# Reviewing a nanobody against ribosomal protein uS8

A lysine projects from a helix in the middle of this site, with a strand on one side and a glycine-containing loop on the other. It belongs to the target, small ribosomal subunit protein uS8 from the Patescibacteria group, of which this sequence may be one domain.

Target: MTDPLADLLIRIKNAQSSKHKTTLVPYSRLKESLVKILITNNYLTDYQVEGNQAAEKNLNLTLKYVRKQPAVAQIKRISKPGVRHYVNQFNIKKLTIGRGLVIISTSQGMMTAKEARKQRLGGEIICKIN

Starting nanobody: QVQLVESGGGLVQAGGSLRLSCAASESTFRYYDVGWFRQAPGPEREFVATITAGAGITYYRNSVKGRFTISRDNAKNTVYLQMNNMKPEDTAVYYCAATLVPFEDPSGGPYYWGQGTQVTVSS

Predicted complex (target, then binder):
Amino acid sequence: MTDPLADLLIRIKNAQSSKHKTTLVPYSRLKESLVKILITNNYLTDYQVEGNQAAEKNLNLTLKYVRKQPAVAQIKRISKPGVRHYVNQFNIKKLTIGRGLVIISTSQGMMTAKEARKQRLGGEIICKIN
Amino acid sequence: QVQLVESGGGLVQAGGSLRLSCAASESTFRYYDVGWFRQAPGPEREFVATITAGAGITYYRNSVKGRFTISRDNAKNTVYLQMNNMKPEDTAVYYCAATLVPFEDPSGGPYYWGQGTQVTVSS
């Protein structure tokens, strides 16, 4: 059940390919959590929640470009419906080495692999973003 | 990674007021849900108040409702706890905590803690 996150990432990628300044994505708590992670790791600039009711709420994302290039250059889905990939707390170090951002779903919530390592947690490997 | 510094603690008479501050150096602090927790002598740290990122929705422990107010000033990267009508039972070390995962979601635990500030209410 990762379709909402894939939808979010695809919408960001498509909007950046079209060189848009902003994009709207239907609201969910899971999407908002990933957006916060992307902002704090410099892949997005800002977000706001628009709308007054849960069913009609949107995330208005402010996209980020560095030297006129999309800040989100590449997205690789790791876990998909029917094919899940996990990492334990001892092997997570390998995911914190190198460039890019690896997103893990842990018992404490969704976080980066670097944060999961600090918290001594393992979990499901969701995606990698460059 | 966010680093938190609490301030504003001290000695106050019963019925008095104090304002605690939780400051961070990073501008991304505005995206964190932030909470105040306290620990009296004893093993457990108890929830006092939280404020969400974005909408700024607040939640309070029942024993402090109406007396304490949590607020945030994103321009100053600071969250405040205004404590009014203080009672001796409010005596504790107060900790600021921050998380990108909503407090109501799995486990609810904050990732980052300040060092704490002592609050003492004399009768």

All structures and effects described here come from computed models of the interface, not from measurements. Numbering is sequential along each chain, with no antibody scheme applied. Each round alters the working design, the best so far, and is compared with it. All changes are to the nanobody.

## Round 1

The changes are p.Arg30Lys in CDR1 and p.Val101Leu in CDR3. Arg30 forms a salt bridge with target Asp46, and Val101 rests against target Gly109.

The predicted effect is negative, and the variant has no reliable pose. Lysine keeps the charge but not arginine's broad hydrogen-bonding group, while leucine may be too long to sit against the loop. Either could be responsible, and the starting design stays.

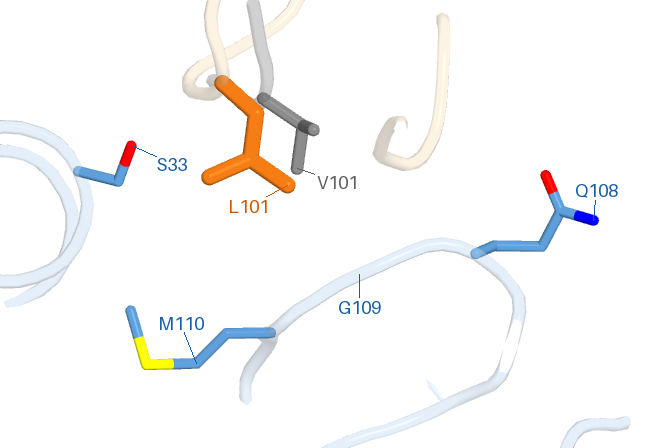
p.Val101Leu beside target Ser33, Gln108, Gly109 and Met110, with the old side chain gray, the new one orange and the target blue. Dashes in these pictures mark polar contacts in a single prediction; only those that persist from model to model count as bonds in the text.

## Round 2

Here p.Ala53Asp in CDR2 accompanies p.Leu100Ile in CDR3. Ala53 only grazes the central lysine, target Lys36, while Leu100 lies across Lys36, Ile37 and Thr40 of that helix.

This variant is expected to be a much weaker binder and is dropped. The model cannot place it confidently. Isoleucine branches nearer the backbone and may fit the helix poorly, or the new aspartate may be costly to bury.

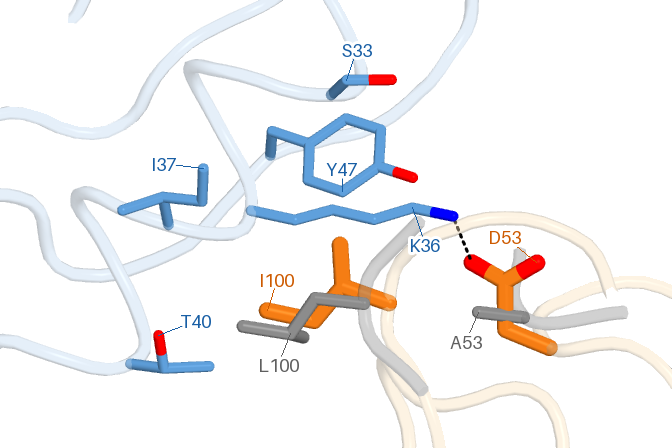
p.Leu100Ile and p.Ala53Asp near target Ser33, Lys36, Ile37, Thr40 and Tyr47.

## Round 3

This round combines p.Thr28Ile and p.Arg30Ser in CDR1 with p.Leu100Gly. Thr28 touches target Thr40, Arg30 pairs with target Asp46, and Leu100 covers the central helix.

The predicted effect is strongly negative, so none is kept. No dependable pose emerges. Glycine removes a hydrophobic side chain and serine removes a charge, both plausible costs, though neither can be separated from the change at 28.

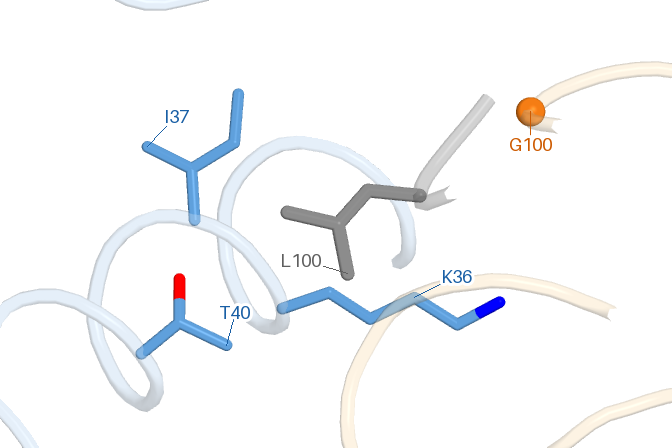
p.Leu100Gly, laid onto the earlier design's pose, with target Lys36, Ile37 and Thr40.

## Round 4

Two aspartates are replaced, by p.Asp33Gly in CDR1 and p.Asp105Trp in CDR3. Asp33 makes a salt bridge to target Lys36, and Asp105 brushes target Arg29.

A weaker binder is expected, and the working design stands. The pose is uncertain, but removing acids that face basic target residues probably worsens the charge match. Tryptophan's bulk could also interfere.

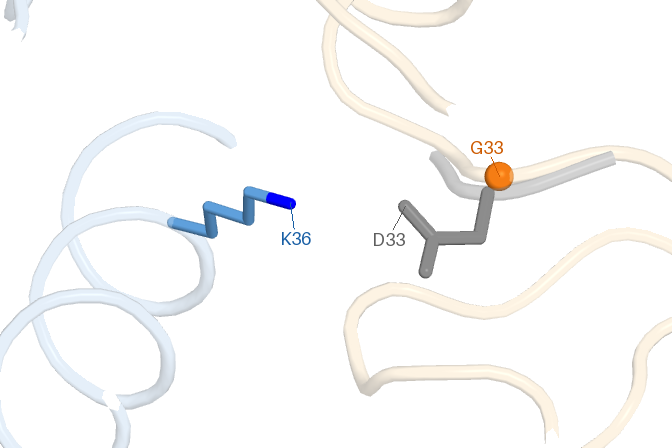
p.Asp33Gly opposite target Lys36.

## Round 5

The changes are p.Arg30Phe and p.Tyr32Arg in CDR1, plus p.Ser107Ala in CDR3. Besides Arg30's link to target Asp46, Tyr32 lightly touches target Thr40. The nanobody's Ser107 hydrogen-bonds to the backbone of the target's own Ser107 and contacts target Gln108.

The predicted effect is heavily negative, and all three are discarded. There is no trustworthy pose to inspect. Phenylalanine cannot form the salt bridge, nor alanine the side-chain hydrogen bond, and the new arginine may add its own cost.

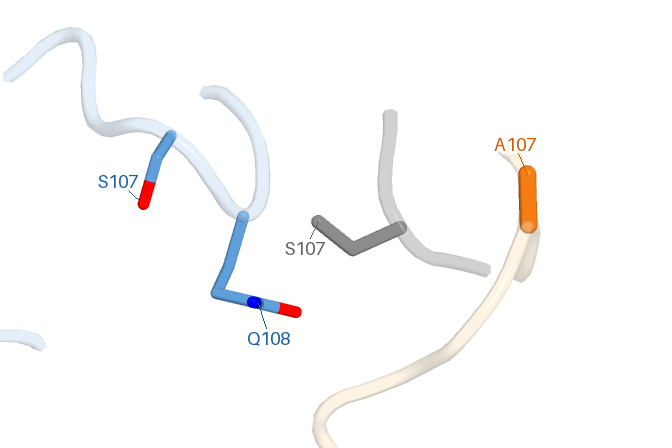
p.Ser107Ala, laid onto the earlier design's pose, beside target Ser107 and Gln108.

## Round 6

Serines enter CDR1 through p.Thr28Ser and p.Arg30Ser, replacing the residues that meet target Thr40 and Asp46, respectively.

The pair is expected to make a weaker binder and is not retained. Its placement is unresolved. Position 28 loses only a methyl group, so the missing arginine is the likelier cause, although neither change is tested alone.

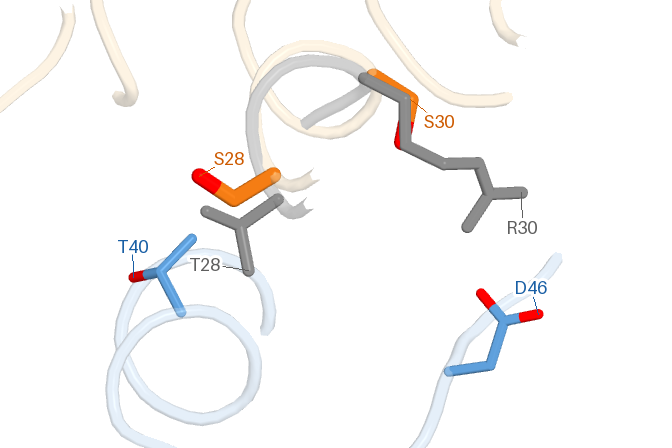
p.Thr28Ser and p.Arg30Ser with target Thr40 and Asp46.

## Round 7

In CDR3, p.Ser107Tyr comes with p.Tyr111Val. The serine contacts target Ser107 and Gln108, and the tyrosine leans on target Met111.

Again the predicted effect is negative, leaving the working design as it is. The model settles on no clear pose. A large ring may crowd the target loop, while valine may be too short to reach the methionine.

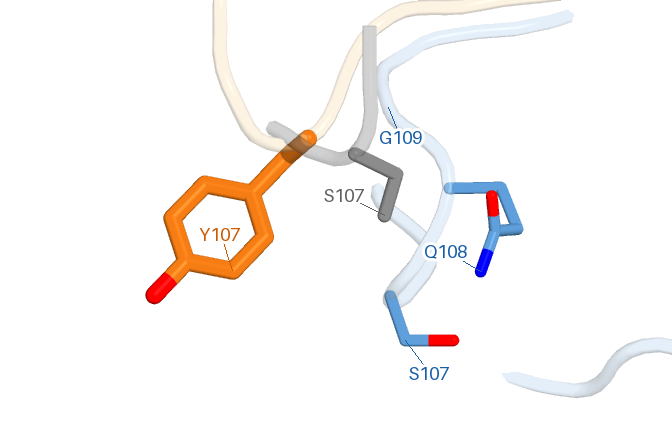
p.Ser107Tyr next to target Ser107, Gln108 and Gly109.

## Round 8

This round pairs p.Arg30Phe with p.Asp105Val. Arg30 is the partner of target Asp46, and Asp105 lies at the edge of target Arg29.

The variant is expected to be a weaker binder, again without a reliable pose, and is set aside. Both changes put hydrophobic groups near charged target residues, a likely mismatch.

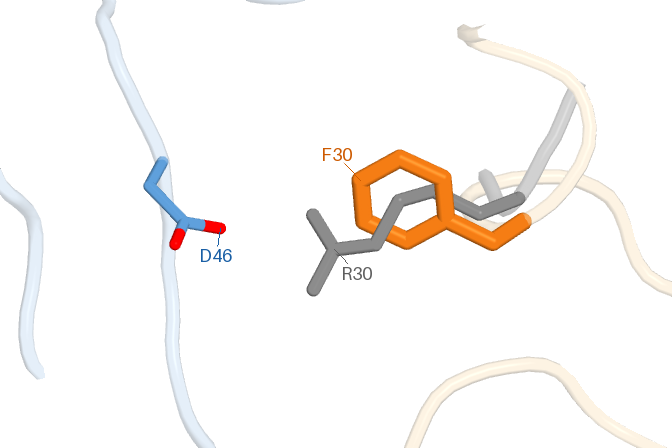
p.Arg30Phe opposite target Asp46.

## Round 9

The changes are p.Gly54Lys in CDR2, with p.Phe103Tyr and p.Gly109His in CDR3. Gly54 just reaches target Tyr47, Phe103 has no steady contact, and the nanobody's Gly109 skims target Gln108.

The predicted effect is positive, and all three enter the working design. Lys54 forms a salt bridge with target Asp46, hydrogen-bonds to the backbone of Tyr47 and lies against that residue. Tyr103 only grazes target Arg29, and His109 remains marginal at Gln108. The contacts suggest that lysine contributes most, its long chain carrying a positive charge to the strand, but no variant isolates it.

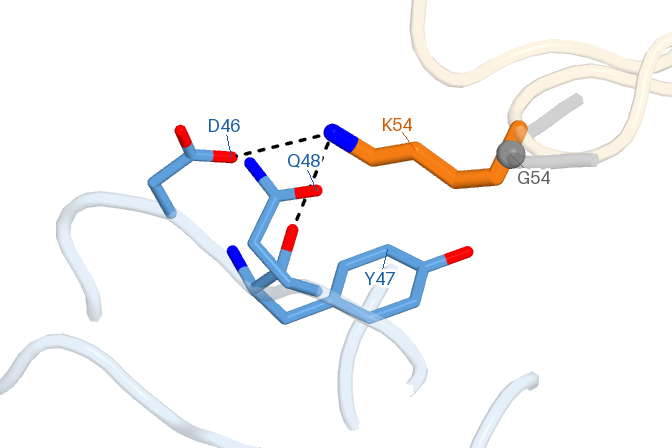
p.Gly54Lys beside target Asp46, Tyr47 and Gln48.

## Round 10

Neighbors in CDR3 change through p.Val101Ala and p.Pro102Leu. Val101 sits against target Gly109, and Pro102 against target Ser33.

The predicted effect is about neutral, and the working design is unchanged. Leu102 spreads over target Arg29, Glu32 and Ser33, but Ala101 retains only a faint touch on Gln108. The nanobody's Pro110 gains contact with target Gln108 and Gln119, while Tyr111 leaves target Met111. Gains and losses may simply cancel.

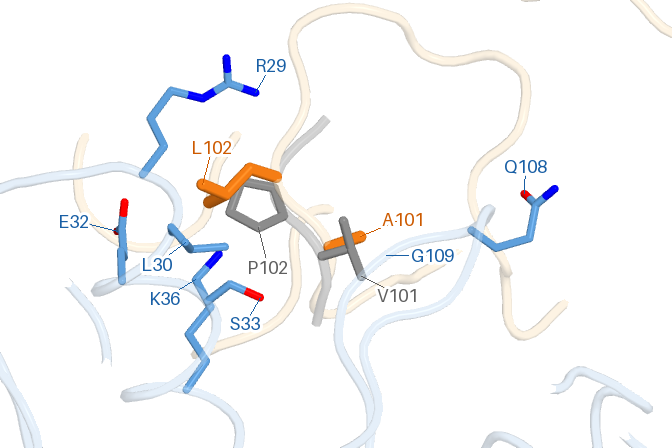
p.Pro102Leu and p.Val101Ala among target Arg29, Glu32, Ser33, Gln108 and Gly109.

## Round 11

Next come p.Pro102Val and p.Tyr103Ile. Pro102 contacts target Ser33, and Tyr103 is at the fringe of target Arg29.

This variant is expected to be a stronger binder and becomes the working design. Val102 lies against target Arg29, Glu32, Ser33 and Lys36, and its backbone hydrogen-bonds to Ser33. Ile103 makes no lasting contact. Elsewhere, Tyr31 gains a backbone hydrogen bond to target Lys36, and Pro110 meets target Gln108 and Met111 as Tyr111 loses that methionine.

Replacing proline frees a backbone NH and may let the loop settle onto the helix. Leucine also frees it, yet round 10 is neutral, so side-chain shape or the accompanying changes probably matter too.

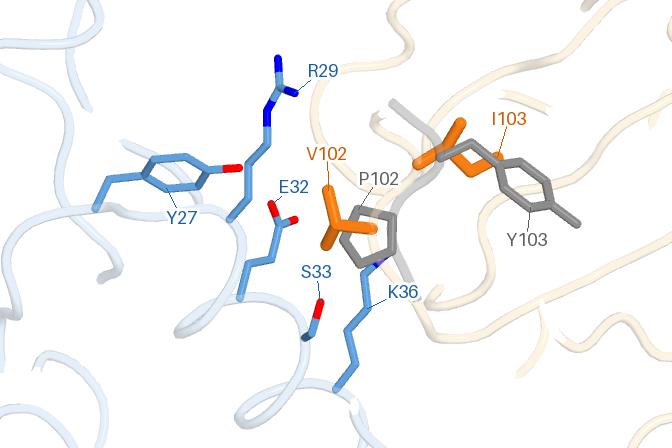
p.Pro102Val and p.Tyr103Ile near target Arg29, Glu32, Ser33 and Lys36.

## Round 12

Here p.Lys54Ser is joined by p.Gly108His in CDR3. Lys54 engages target Asp46 and Tyr47, while Gly108 hardly reaches target Gln108.

The predicted effect is negative, and neither is carried forward. Ser54 hydrogen-bonds to target Glu32 and touches Tyr47 and Val49, but the salt bridge and the bond to the strand's backbone are gone. His108 stays peripheral. This supports a role for the lysine, though losing glycine's flexibility at 108 could also hurt.

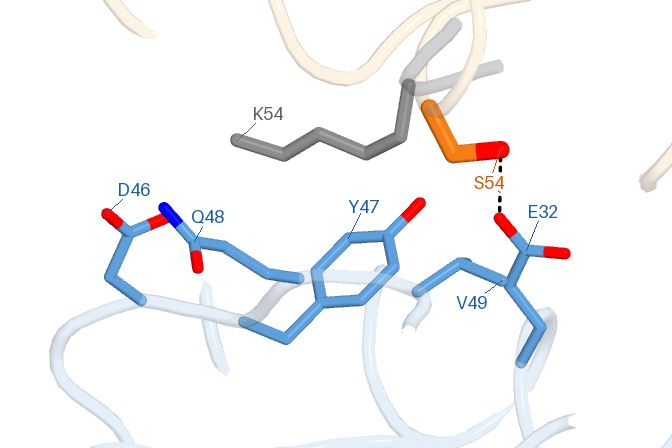
p.Lys54Ser with target Glu32, Asp46, Tyr47 and Val49.

## Round 13

The changes are p.Tyr31Arg in CDR1 and p.Leu100Ser. Tyr31 nestles against target Ile39, Asp46 and Tyr47, hydrogen-bonding to Asp46 and, through its backbone, to Lys36. Leu100 now covers target Lys36 and Thr40.

A far weaker binder is expected, so the working design holds. No credible pose is found. Both changes put polar groups where a ring or hydrophobic chain packs, which probably undermines the center of the interface.

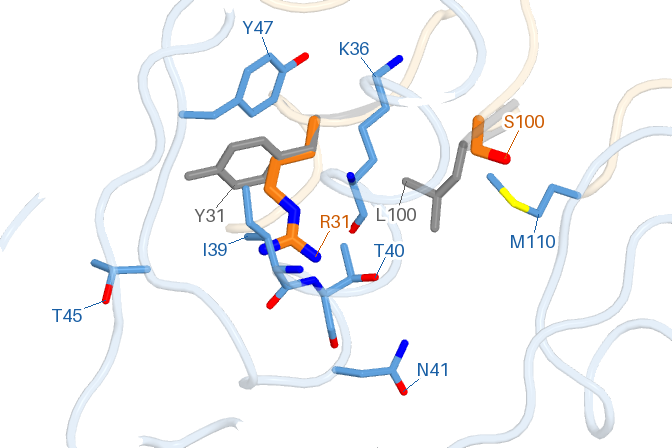
p.Tyr31Arg and p.Leu100Ser, laid onto the earlier design's pose, near target Lys36, Ile39, Thr40 and Tyr47.

## Round 14

This round makes p.Val101Thr and p.Ile103Tyr. Val101 now only skirts target Ser33, Gln108, Gly109 and Met110, and Ile103 has no stable partner.

The predicted effect is positive, and both join the working design. Thr101 rests on target Gly109 and hydrogen-bonds to the backbone of Met110, while Tyr103 bonds to the backbone of Gln108. Tyr111 returns to target Met111, adding contact with Glu115 and a backbone hydrogen bond to Gln119. Val102 stops packing against target Ser33, and Pro110 leaves target Gln108 and Met111.

Threonine resembles valine in shape but adds a hydroxyl, which likely suits this exposed stretch of backbone. Tyr103 makes no such bond in round 9, so its value seems to depend on its neighbors.

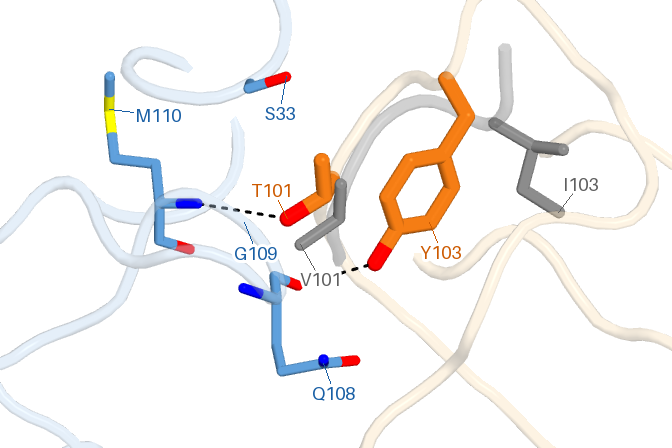
p.Val101Thr and p.Ile103Tyr beside target Ser33, Gln108, Gly109 and Met110.

## Round 15

The changes are p.Tyr31Lys and p.Lys54Leu. Both original residues contact target Asp46 and Tyr47, and Tyr31 also meets Lys36 and Ile39.

The predicted effect is sharply negative, and the pair is rejected. The pose is too uncertain to interpret. Lysine at 31 probably cannot replace the ring's packing, and leucine at 54 cannot pair with the aspartate.

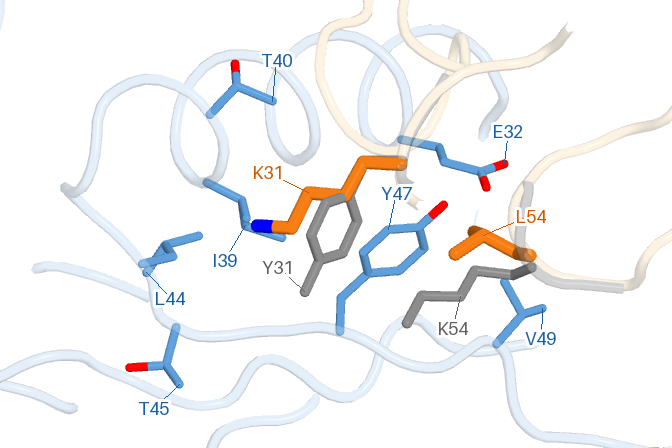
p.Tyr31Lys and p.Lys54Leu, laid onto the earlier design's pose, near target Glu32, Ile39, Thr40 and Tyr47.

## What this target wants

The best design comes from round 14 and carries p.Gly54Lys, p.Val101Thr, p.Pro102Val, p.Phe103Tyr and p.Gly109His. Its interface is confidently modelled, and it is expected to be a much stronger binder than the start.

Final nanobody: QVQLVESGGGLVQAGGSLRLSCAASESTFRYYDVGWFRQAPGPEREFVATITAKAGITYYRNSVKGRFTISRDNAKNTVYLQMNNMKPEDTAVYYCAATLTVYEDPSGHPYYWGQGTQVTVSS

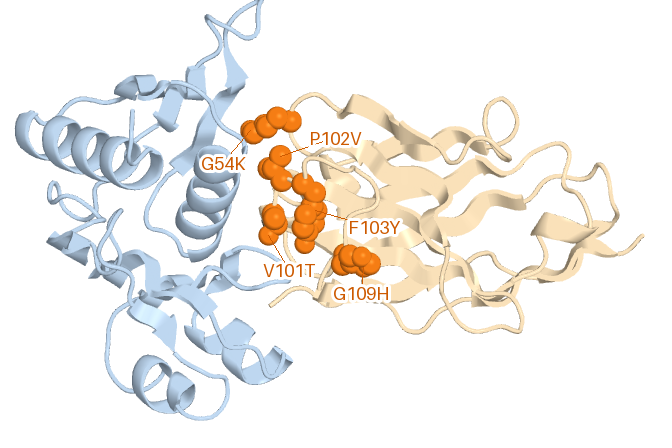
The final complex, with the target pale blue, the nanobody pale orange and side chains that differ from the start as orange spheres.

Because changes always come in groups, each preference is an inference. At the center, the predictions favor leucine at nanobody position 100, over target Lys36, Ile37 and Thr40, and tyrosine at 31, against target Ile39, Asp46 and Tyr47. Every variant altering either is expected to be much weaker.

Around that core they favor matched charges: the nanobody's Asp33 with target Lys36, Lys54 with target Asp46, and Glu104 with target Arg29. In CDR3 they favor valine at 102 against the helix, and hydroxyl-bearing side chains at 101 and 103 for the backbone of target Met110 and Gln108. The nanobody's Tyr111 covers target Met111, Glu115 and Gln119. Its Tyr112 bonds to target Glu115 and its Gln1 to target Lys118, though these two, like Glu104, are never varied.

The predictions argue against shrinking or reshaping Leu100, trading Tyr31 for a basic residue, or removing the charges at 33 and 54. Arg30 also deserves caution: its salt bridge is absent from the final model, but every variant replacing it in the starting design is predicted to be weaker.